The target was linear gramicidin synthase subunit D from Streptomyces, possibly a single domain of it.

Target sequence: MESEMLALVARIWRDVLAVETIEPTDDFFELGGHSLLGSQVLARLGKETGARLSLRLFAECPTLESFAHAVDAEVRAGRR

Starting nanobody, numbered sequentially along the chain: QVQLQESGGGLVQAGGSLRLSCAKSGRPLVVIDMGWFRQAPGKEREFVAAITRSGGSTNYADSVKGRFTILRDKGMNTAYLQMNSLEPEDTAVYYCAAMMIGEDEDEDGFFWGQGTQVTVSS

Structure prediction before any mutation:
């Protein structure tokens, strides 16, 4: 996983969740996230990366590092 | 099609309790999380509480922590909001909301109920 992807995802999570700091092991939902905020994260990431991203990622990968890893994998797999 | 239907709203005196229910019906989409939002007259809709399918994590707005409890059944077909120590400021229309996924990403979405009125009299 590229450090650039982790940094991008962390920035977007901080903005959307309105928190000052985030650790790689922090869980989106424990930080005050919910599916509506999750959809905002996905919209921003879709715009920045061009990847087609699903809210399923939050269900399967709720921590910052796991989510960022999943996003990176989707970007590398390409898109239609 | 899929529907979310709230019930359990009504008029209650300050200090009282209500339990709201939200039932999912229709297509068998998988619920990822379920939650409650509320909107008072002249105000923006605000988050109240949510519970996730996986791990059962709960999240609450600061204004309701310690007073409200969100619960769910095992299948995430029904969520409940137990509201204790109600205050006049809790008066609002309460909306159930859920993130659901289908077999196909085109079916995924964030779904809302029609709302149920909660009125807390002083």
């Amino acid at each position: 996983m590229e450090s650039e992807m982790l940094a991008l995802v962390a920035r977007i999570w901080r903005d959307v969740l309105a928190v000052e700091t985030i650790e790689p092991t922090d869980d989106f939902f424990e930080l005050g996230g919910h599916s509506l905020l999750g959809s905002q994260v996905l919209a921003r990431l879709g715009k920045e990366t061009g990847a087609r991203l699903s809210l399923r990622l939050f269900a399967e990968c709720p921590t910052l590092e796991s989510f960022a890893h999943a996003v990176d994998a989707e970007v590398r797999a390409g898109r239609r | 099609q899929v529907q979310l239907q709230e019930s359990g709203g009504g008029l209650v005196q300050a200090g009282g309790s209500l339990r709201l229910s939200c039932a999912k019906s229709g297509r068998p989409l998988v619920v990822i999380d379920m939650g409650w939002f509320r909107q008072a007259p002249g105000k923006e809709r605000e988050f109240v509480a949510a519970i996730t399918r996986s791990g059962g994590s709960t999240n609450y707005a600061d204004s309701v922590k310690g007073r409200f409890t969100i619960l769910r059944d095992k299948g995430m077909n029904t969520a409940y909001l137990q509201m204790n120590s109600l205050e006049p400021e809790d008066t609002a229309v309460y909306y159930c909301a859920a993130m659901m996924i289908g077999e196909d990403e085109d079916e995924d979405g964030f779904f809302w109920g029609q709302g149920t009125q909660v009125t807390v009299s002083s």

All structures and binding effects described here came from computation, not from measurement.

The first mutant carried D108N in the binder's CDR3. The starting design, which served as the baseline, had no reliable placement on the target, so Asp108 had no known partners. Predicted binding went down. The mutant could not be placed either, leaving no structural explanation for the cost of removing this charge.

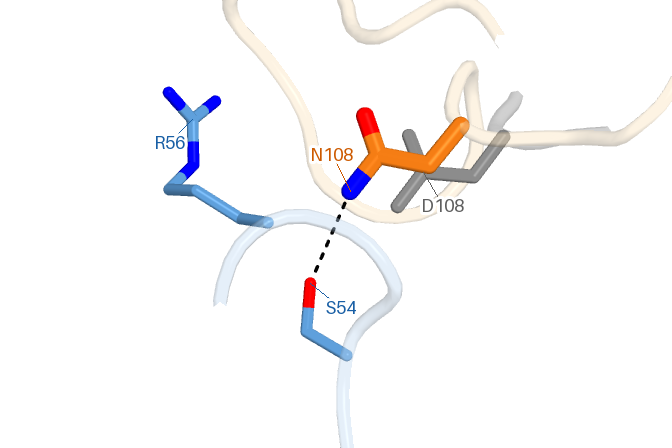
D108N near target Ser54 and Arg56, with the old side chain in gray, the new one in orange and target residues in blue. The close-ups each come from a single predicted structure, whose polar contacts are dashed; some don't hold up in repeat predictions, and the text doesn't count them.

F110L exchanged an aromatic CDR3 residue, also without assignable contacts, for a smaller aliphatic one. The mutant was predicted to bind less strongly than the baseline. Its position on the target remained uncertain, and so did the reason.

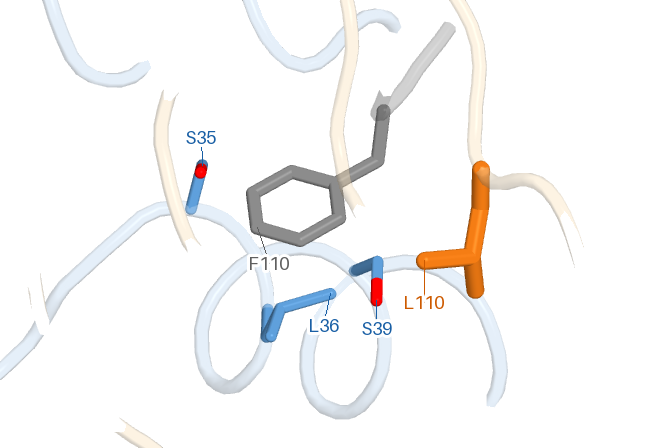
F110L with target Ser35, Leu36 and Ser39.

G102Y and E103D together put a ring on a CDR3 glycine and shortened the acid beside it, neither of which had known partners. This mutant probably bound less strongly, according to the prediction. No dependable binding geometry emerged, and the two effects could not be separated.

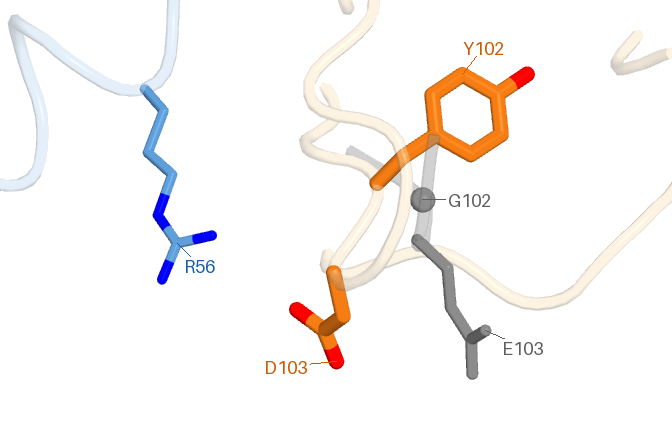
G102Y and E103D with target Arg56.

D108G and F110Y removed one CDR3 side chain and added a hydroxyl to another, still with no contacts to go on. The pair decreased the binder's computed affinity. Again the complex was too uncertain to say why.

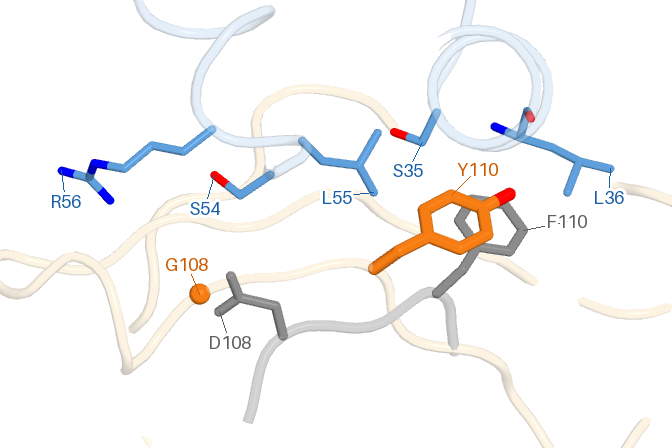
F110Y and D108G with target Ser35, Leu36, Ser54, Leu55 and Arg56.

N59G in CDR2 came with F110M in CDR3, where neither old residue had an established contact. Following these replacements, the modelled complex showed impaired binding. It too lacked a credible arrangement, and the starting design remained the baseline.

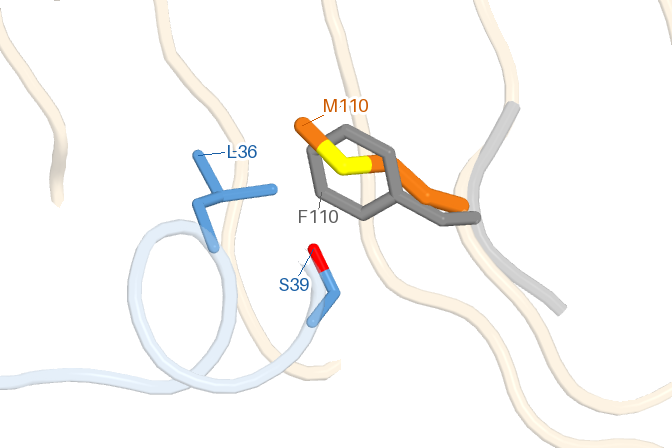
F110M with target Leu36 and Ser39, the old binder laid onto the new pose.

S54R and S57I replaced two CDR2 serines, likewise without known partners, with a long cation and a branched hydrophobe. Predicted binding went up, and both were carried forward. The nanobody now had a defined position, with its Ile57 resting against target Phe29 and Glu30 and its Arg54 only grazing target Ala59. Covering the phenylalanine with a nonpolar side chain was a plausible source of the gain, although this pair alone could not apportion the credit.

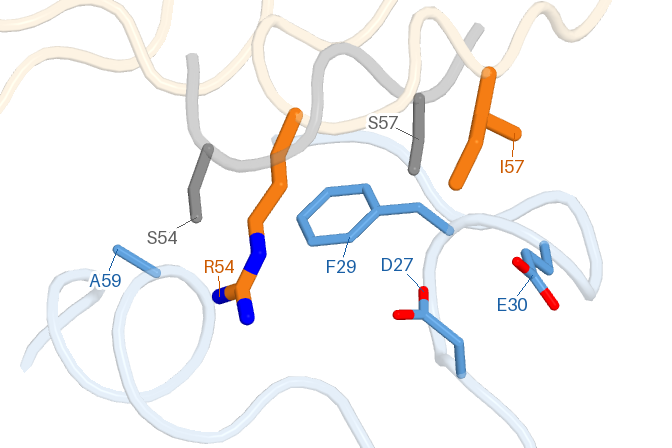
S57I and S54R with target Asp27, Phe29, Glu30 and Ala59.

F110L was tried again on the new baseline, where the binder's Phe110 lay against target Ser35 and Leu36. The mutant was predicted to bind more strongly, and the replacement was kept. Leu110 retained the contact with target Leu36, while binder Met99 reached target Phe29 and binder Glu105 came near the like-charged target Glu74. The smaller side chain may have let CDR3 settle more closely against the helical surface. Since the same replacement had been unfavorable earlier, its value apparently depended on the CDR2 changes being in place.

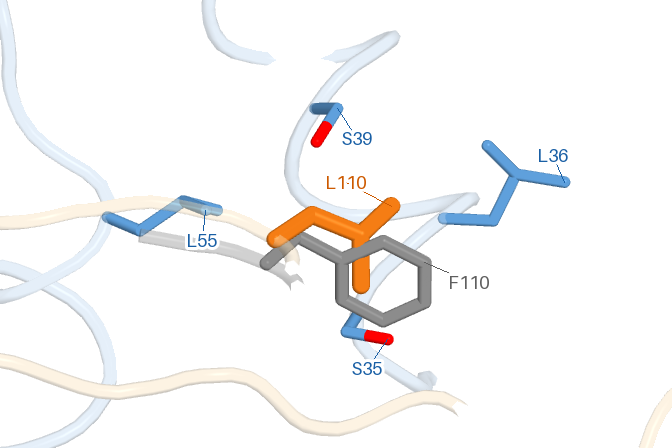
F110L with target Ser35, Leu36, Ser39 and Leu55.

M99F put a rigid ring in place of a CDR3 methionine that touched target Phe29, Ser35 and Leu55. The prediction was that this mutant probably bound less strongly. Phe99 kept target Ser35 and Leu55 but traded Phe29 for Arg56, and binder Asp108 stopped packing against that arginine. A flexible chain seemed better able than a ring to span this site without disturbing its neighbors.

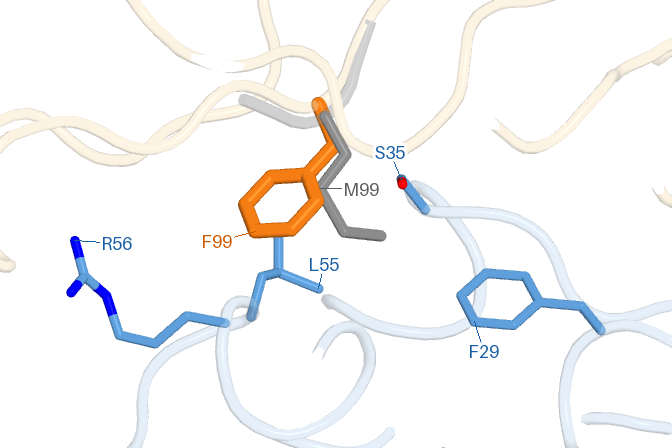
M99F with target Phe29, Ser35, Leu55 and Arg56.

D33Q lengthened and neutralized a CDR1 aspartate that hydrogen-bonded to the backbone of target Ser35. The change increased predicted affinity and joined the baseline. Gln33 kept that bond, added one to the backbone of target Gly33, and packed against target Phe29 and His34. Binder Asn59 gave up its own bond to Gly33, but binder Ile32 now met target Phe29 and framework Trp112 met target Leu36. The extra methylene probably let the polar tip reach the target's loop while the stem lay against its rings.

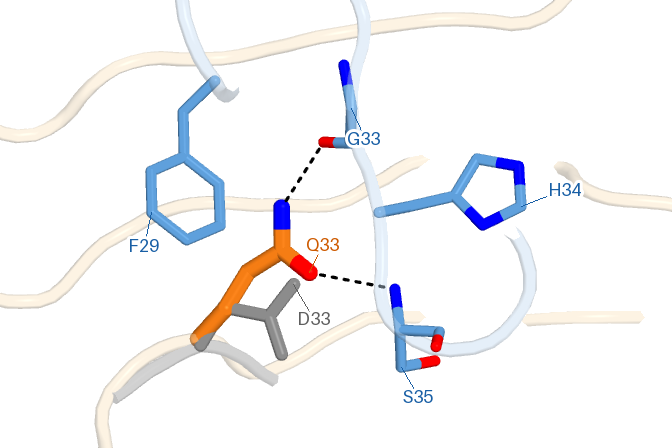
D33Q with target Phe29, Gly33, His34 and Ser35.

E103W placed a large aromatic residue at a CDR3 position whose glutamate only brushed target Arg56. Following the replacement, modelled binding was essentially unchanged, and the baseline stood. The tryptophan made equally little contact with the arginine. This position apparently lay too far out for either charge or bulk to matter much.

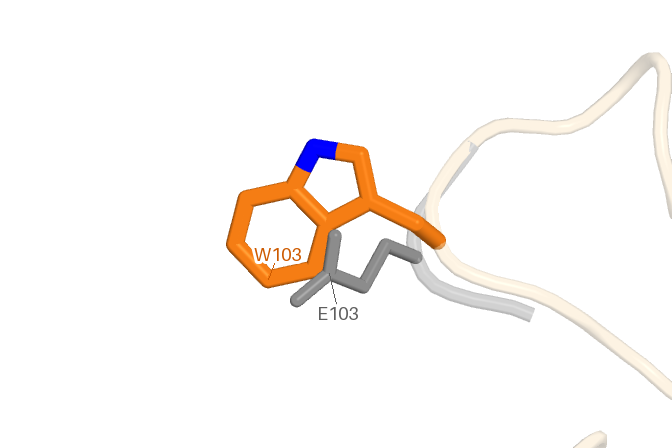
E103W, with no target residue close enough to be drawn.

T52I swapped a hydroxyl for a larger nonpolar branch on a CDR2 threonine that packed against target Phe29. Predicted binding fell. Ile52 still touched the ring, but binder Ile32 and Gln33 both lost it, and Gln33 lost its bond to the backbone of target Gly33. Binder Asn59 recovered that bond, Gln33 packed on target Ser35, and binder Arg54 formed a salt bridge with target Asp27, all without making up the difference. The added bulk probably crowded other binder residues away from Phe29.

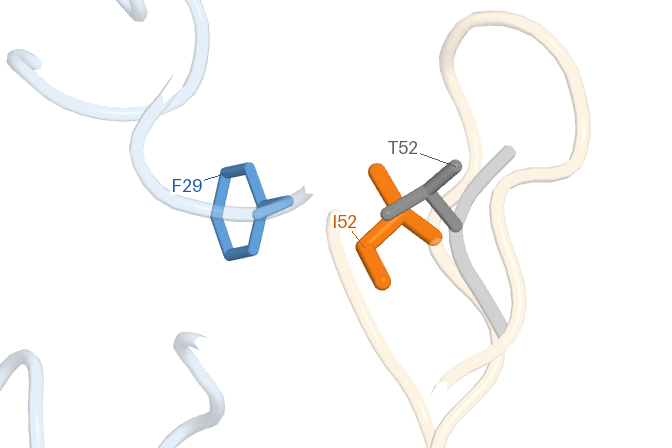
T52I with target Phe29.

I57S restored the original serine in CDR2, where isoleucine had been covering target Phe29 and Glu30. The mutant was computed to bind less strongly than the baseline. Ser57 lost the phenylalanine and made only glancing contact with the glutamate, and a new salt bridge between binder Asp106 and target Arg52 did not compensate. Because binder Arg54 was still present, this reversion showed that Ile57 contributed in its own right, most likely through nonpolar packing.

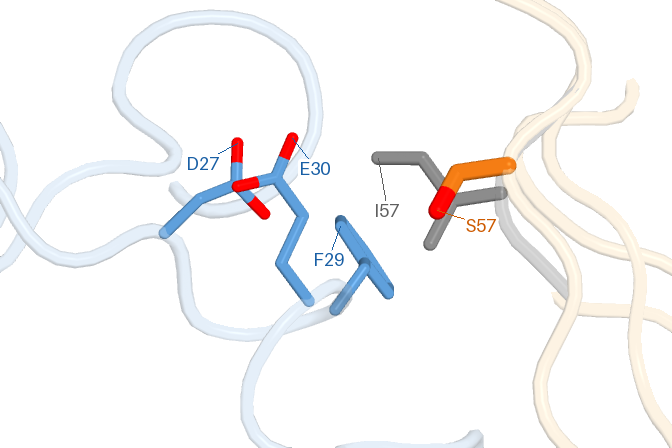
I57S with target Asp27, Phe29 and Glu30.

G102S and D108I altered both of the CDR3 residues that formed polar bonds to target Arg56. Gly102 hydrogen-bonded to it through its own backbone, while Asp108 packed against it, formed a salt bridge with it and hydrogen-bonded to target Ser54. The mutant was expected to bind far less strongly. Ser102 hardly reached the arginine, and Ile108 lay against target Leu55 instead. Binder Glu105 also came away from target Ser54 and Arg56, and binder Ile32 from target Phe29. The loss of this polar network probably explained the large drop, though neither replacement was isolated.

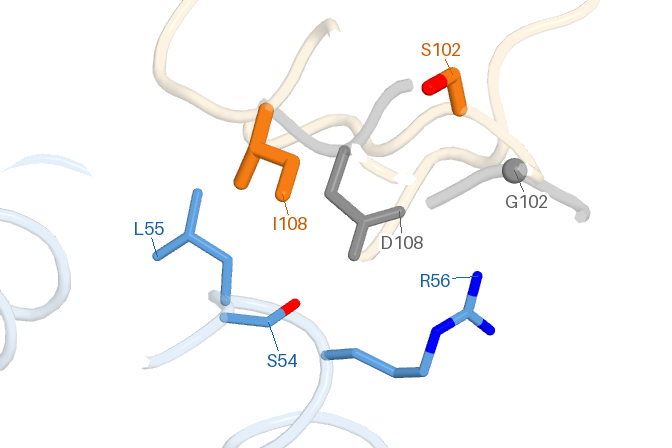
D108I and G102S with target Ser54, Leu55 and Arg56.

D108E kept the charge but lengthened the aspartate that linked target Ser54 and Arg56. The change decreased computed affinity. Glu108 still bonded to target Ser54, packed against it and reached the backbone of target Leu55, which binder Ile101 now also touched. However, the salt bridge to Arg56 was gone, along with the packing of binder Glu105 on target Ser54 and Arg56. A negative charge alone was evidently insufficient, and aspartate's shorter reach seemed to put the carboxylate where the arginine could use it.

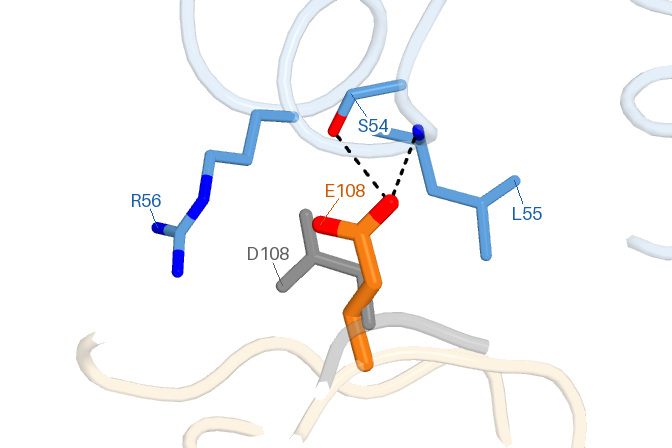
D108E with target Ser54, Leu55 and Arg56.

I32R and G109R introduced two arginines. In CDR1, Ile32 had packed against target Phe29 and Ala59, and in CDR3, Gly109 had just skimmed target Leu55. Following the pair, the modelled complex showed severely impaired binding. The nanobody could no longer be placed reliably, so no new contacts could be read. Long charged side chains would be poorly suited to these nonpolar surroundings, but either or both could have been responsible.

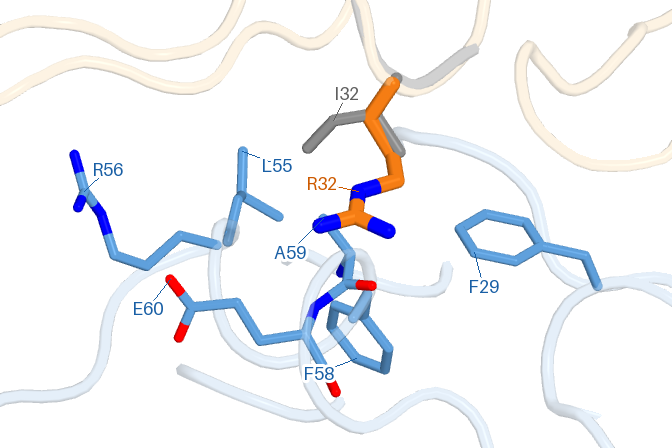
I32R with target Phe29, Leu55, Arg56, Phe58, Ala59 and Glu60, the mutant laid onto the earlier design's pose.

R54K exchanged one cation for another in CDR2, where the arginine made only marginal contact with target Ala59. Predicted binding stayed about level, and the arginine was retained. Lys54 had no persistent partner on the target. This suggested a peripheral position, consistent with Ile57 having supplied much of the earlier CDR2 gain.

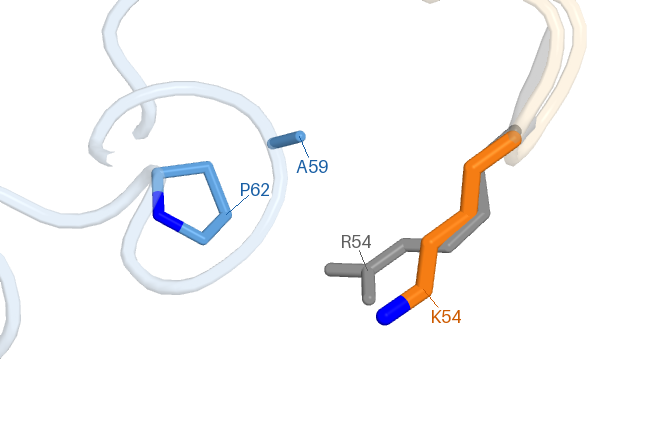
R54K with target Ala59 and Pro62.

Q33E returned a negative charge to CDR1 while keeping the length of the glutamine, which packed on target Phe29 and His34 and bonded to the backbone of target Gly33 and Ser35. The mutant was predicted to bind about as strongly as the baseline and was not adopted. Glu33 kept both ring contacts and the Ser35 backbone bond, and added packing and another hydrogen bond at that serine. Binder Asn59 took over the Gly33 bond, while binder Ile32 and Trp112 lost target Phe29 and Leu36, respectively. With glutamate and glutamine comparable, the advantage over aspartate probably lay in length more than in neutrality.

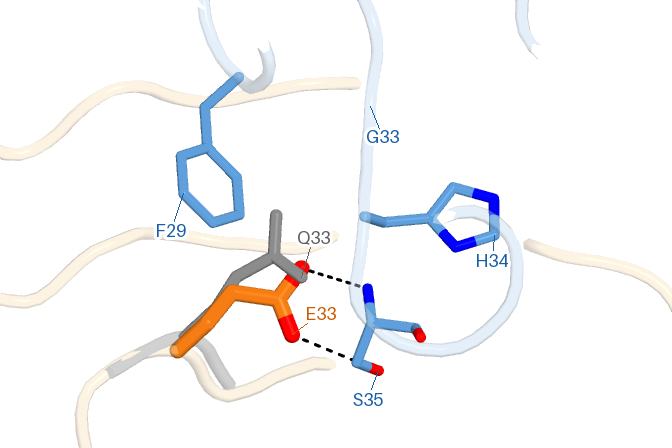
Q33E with target Phe29, Gly33, His34 and Ser35.

M99H and G109W brought two rings into CDR3, replacing the methionine that spanned target Phe29, Ser35 and Leu55 and the glycine at the edge of Leu55. The prediction was that this mutant probably bound much less strongly. His99 hydrogen-bonded to target Ser35 and still packed there and on Leu55, but like Phe99 it missed Phe29. Trp109 found no steady partner. Binder Asp108 picked up contacts with target Leu55, while binder Ile32 lost target Phe29 and binder Glu105 lost target Ser54. Thinner coverage of Phe29 and bulk at the glycine could each have contributed.

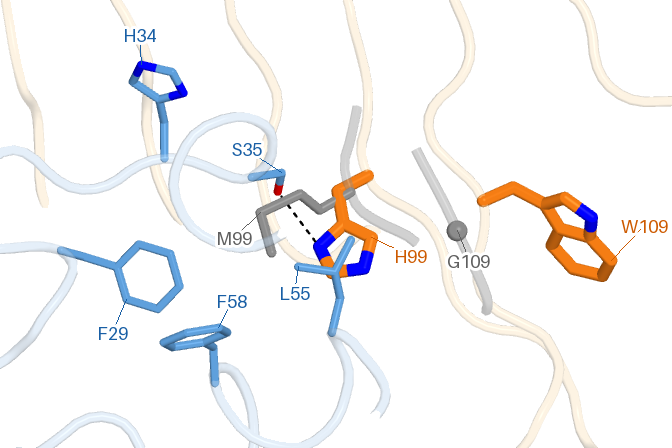
M99H and G109W with target Phe29, His34, Ser35, Leu55 and Phe58.

G102I and D108N enlarged the CDR3 glycine whose backbone bonded to target Arg56 and neutralized the aspartate that held target Ser54 and Arg56. Together they decreased predicted affinity. Ile102 preserved the backbone bond, but Asn108 lost both partners and merely grazed target Leu55. Binder Glu105 left target Ser54 and Arg56, and binder Leu110 left target Leu36. New salt bridges from binder Glu103 to target Arg56 and from binder Asp106 to target Arg52 did not restore the balance. The result fitted a need for aspartate at binder position 108, although a cost from Ile102 could not be excluded.

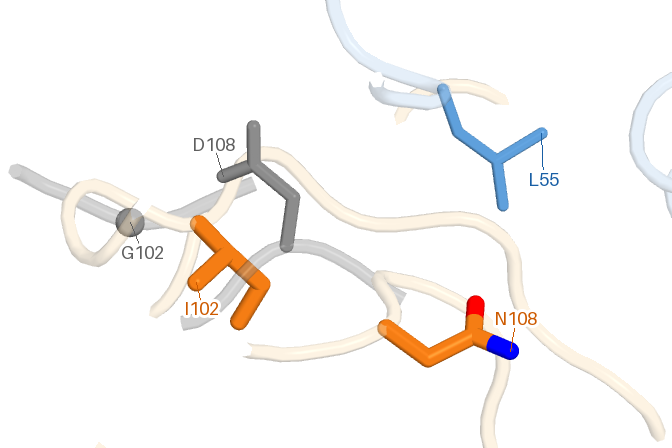
D108N and G102I with target Leu55, the old binder laid onto the new pose.

The best design overall carried D33Q, S54R, S57I and F110L. It was predicted to bind far better than the starting nanobody, and its interface was modelled with confidence.

Final sequence: QVQLQESGGGLVQAGGSLRLSCAKSGRPLVVIQMGWFRQAPGKEREFVAAITRRGGITNYADSVKGRFTILRDKGMNTAYLQMNSLEPEDTAVYYCAAMMIGEDEDEDGLFWGQGTQVTVSS

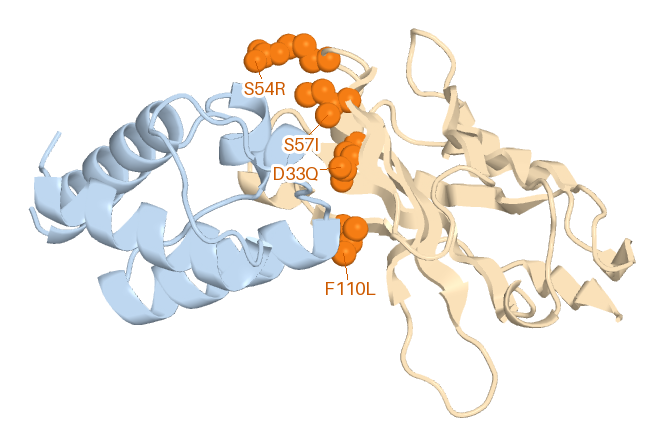
The whole final complex, with the target in pale blue, the binder in pale orange and the side chains that differ from the start as orange spheres.

The predictions favored a binder that surrounded target Phe29 with closely fitted side chains: isoleucines at binder positions 32 and 57, a compact threonine at 52 and a flexible methionine at 99. Along the adjoining target stretch from Gly33 to Ser35, they favored a longer polar residue, glutamine or glutamate, at binder position 33, with Asn59 bonding to the backbone of target Phe29 nearby. Target Leu36 was best served by leucine at binder position 110 once the CDR2 changes were present. Framework Phe37 and Trp112 also covered Leu36, and Phe37 and Phe47 covered target His34, though none of these was varied. At target Ser54 and Arg56, the preference was for a short acid at binder position 108, supported by the backbone of Gly102 and packing from Ile101 and Glu105.

The predictions weighed against rings at binder position 99, more bulk at 52, serine at 57 and lengthening Asp108. They also disfavored every mutant that removed the charge at 108, put arginine at 32 or enlarged Gly102 or Gly109, although those changes were only tried in pairs. Binder positions 54 and 103 tolerated the replacements tried singly on the placed binder, and extra salt bridges did not make up for lost contacts at target Phe29 or around Ser54 and Arg56.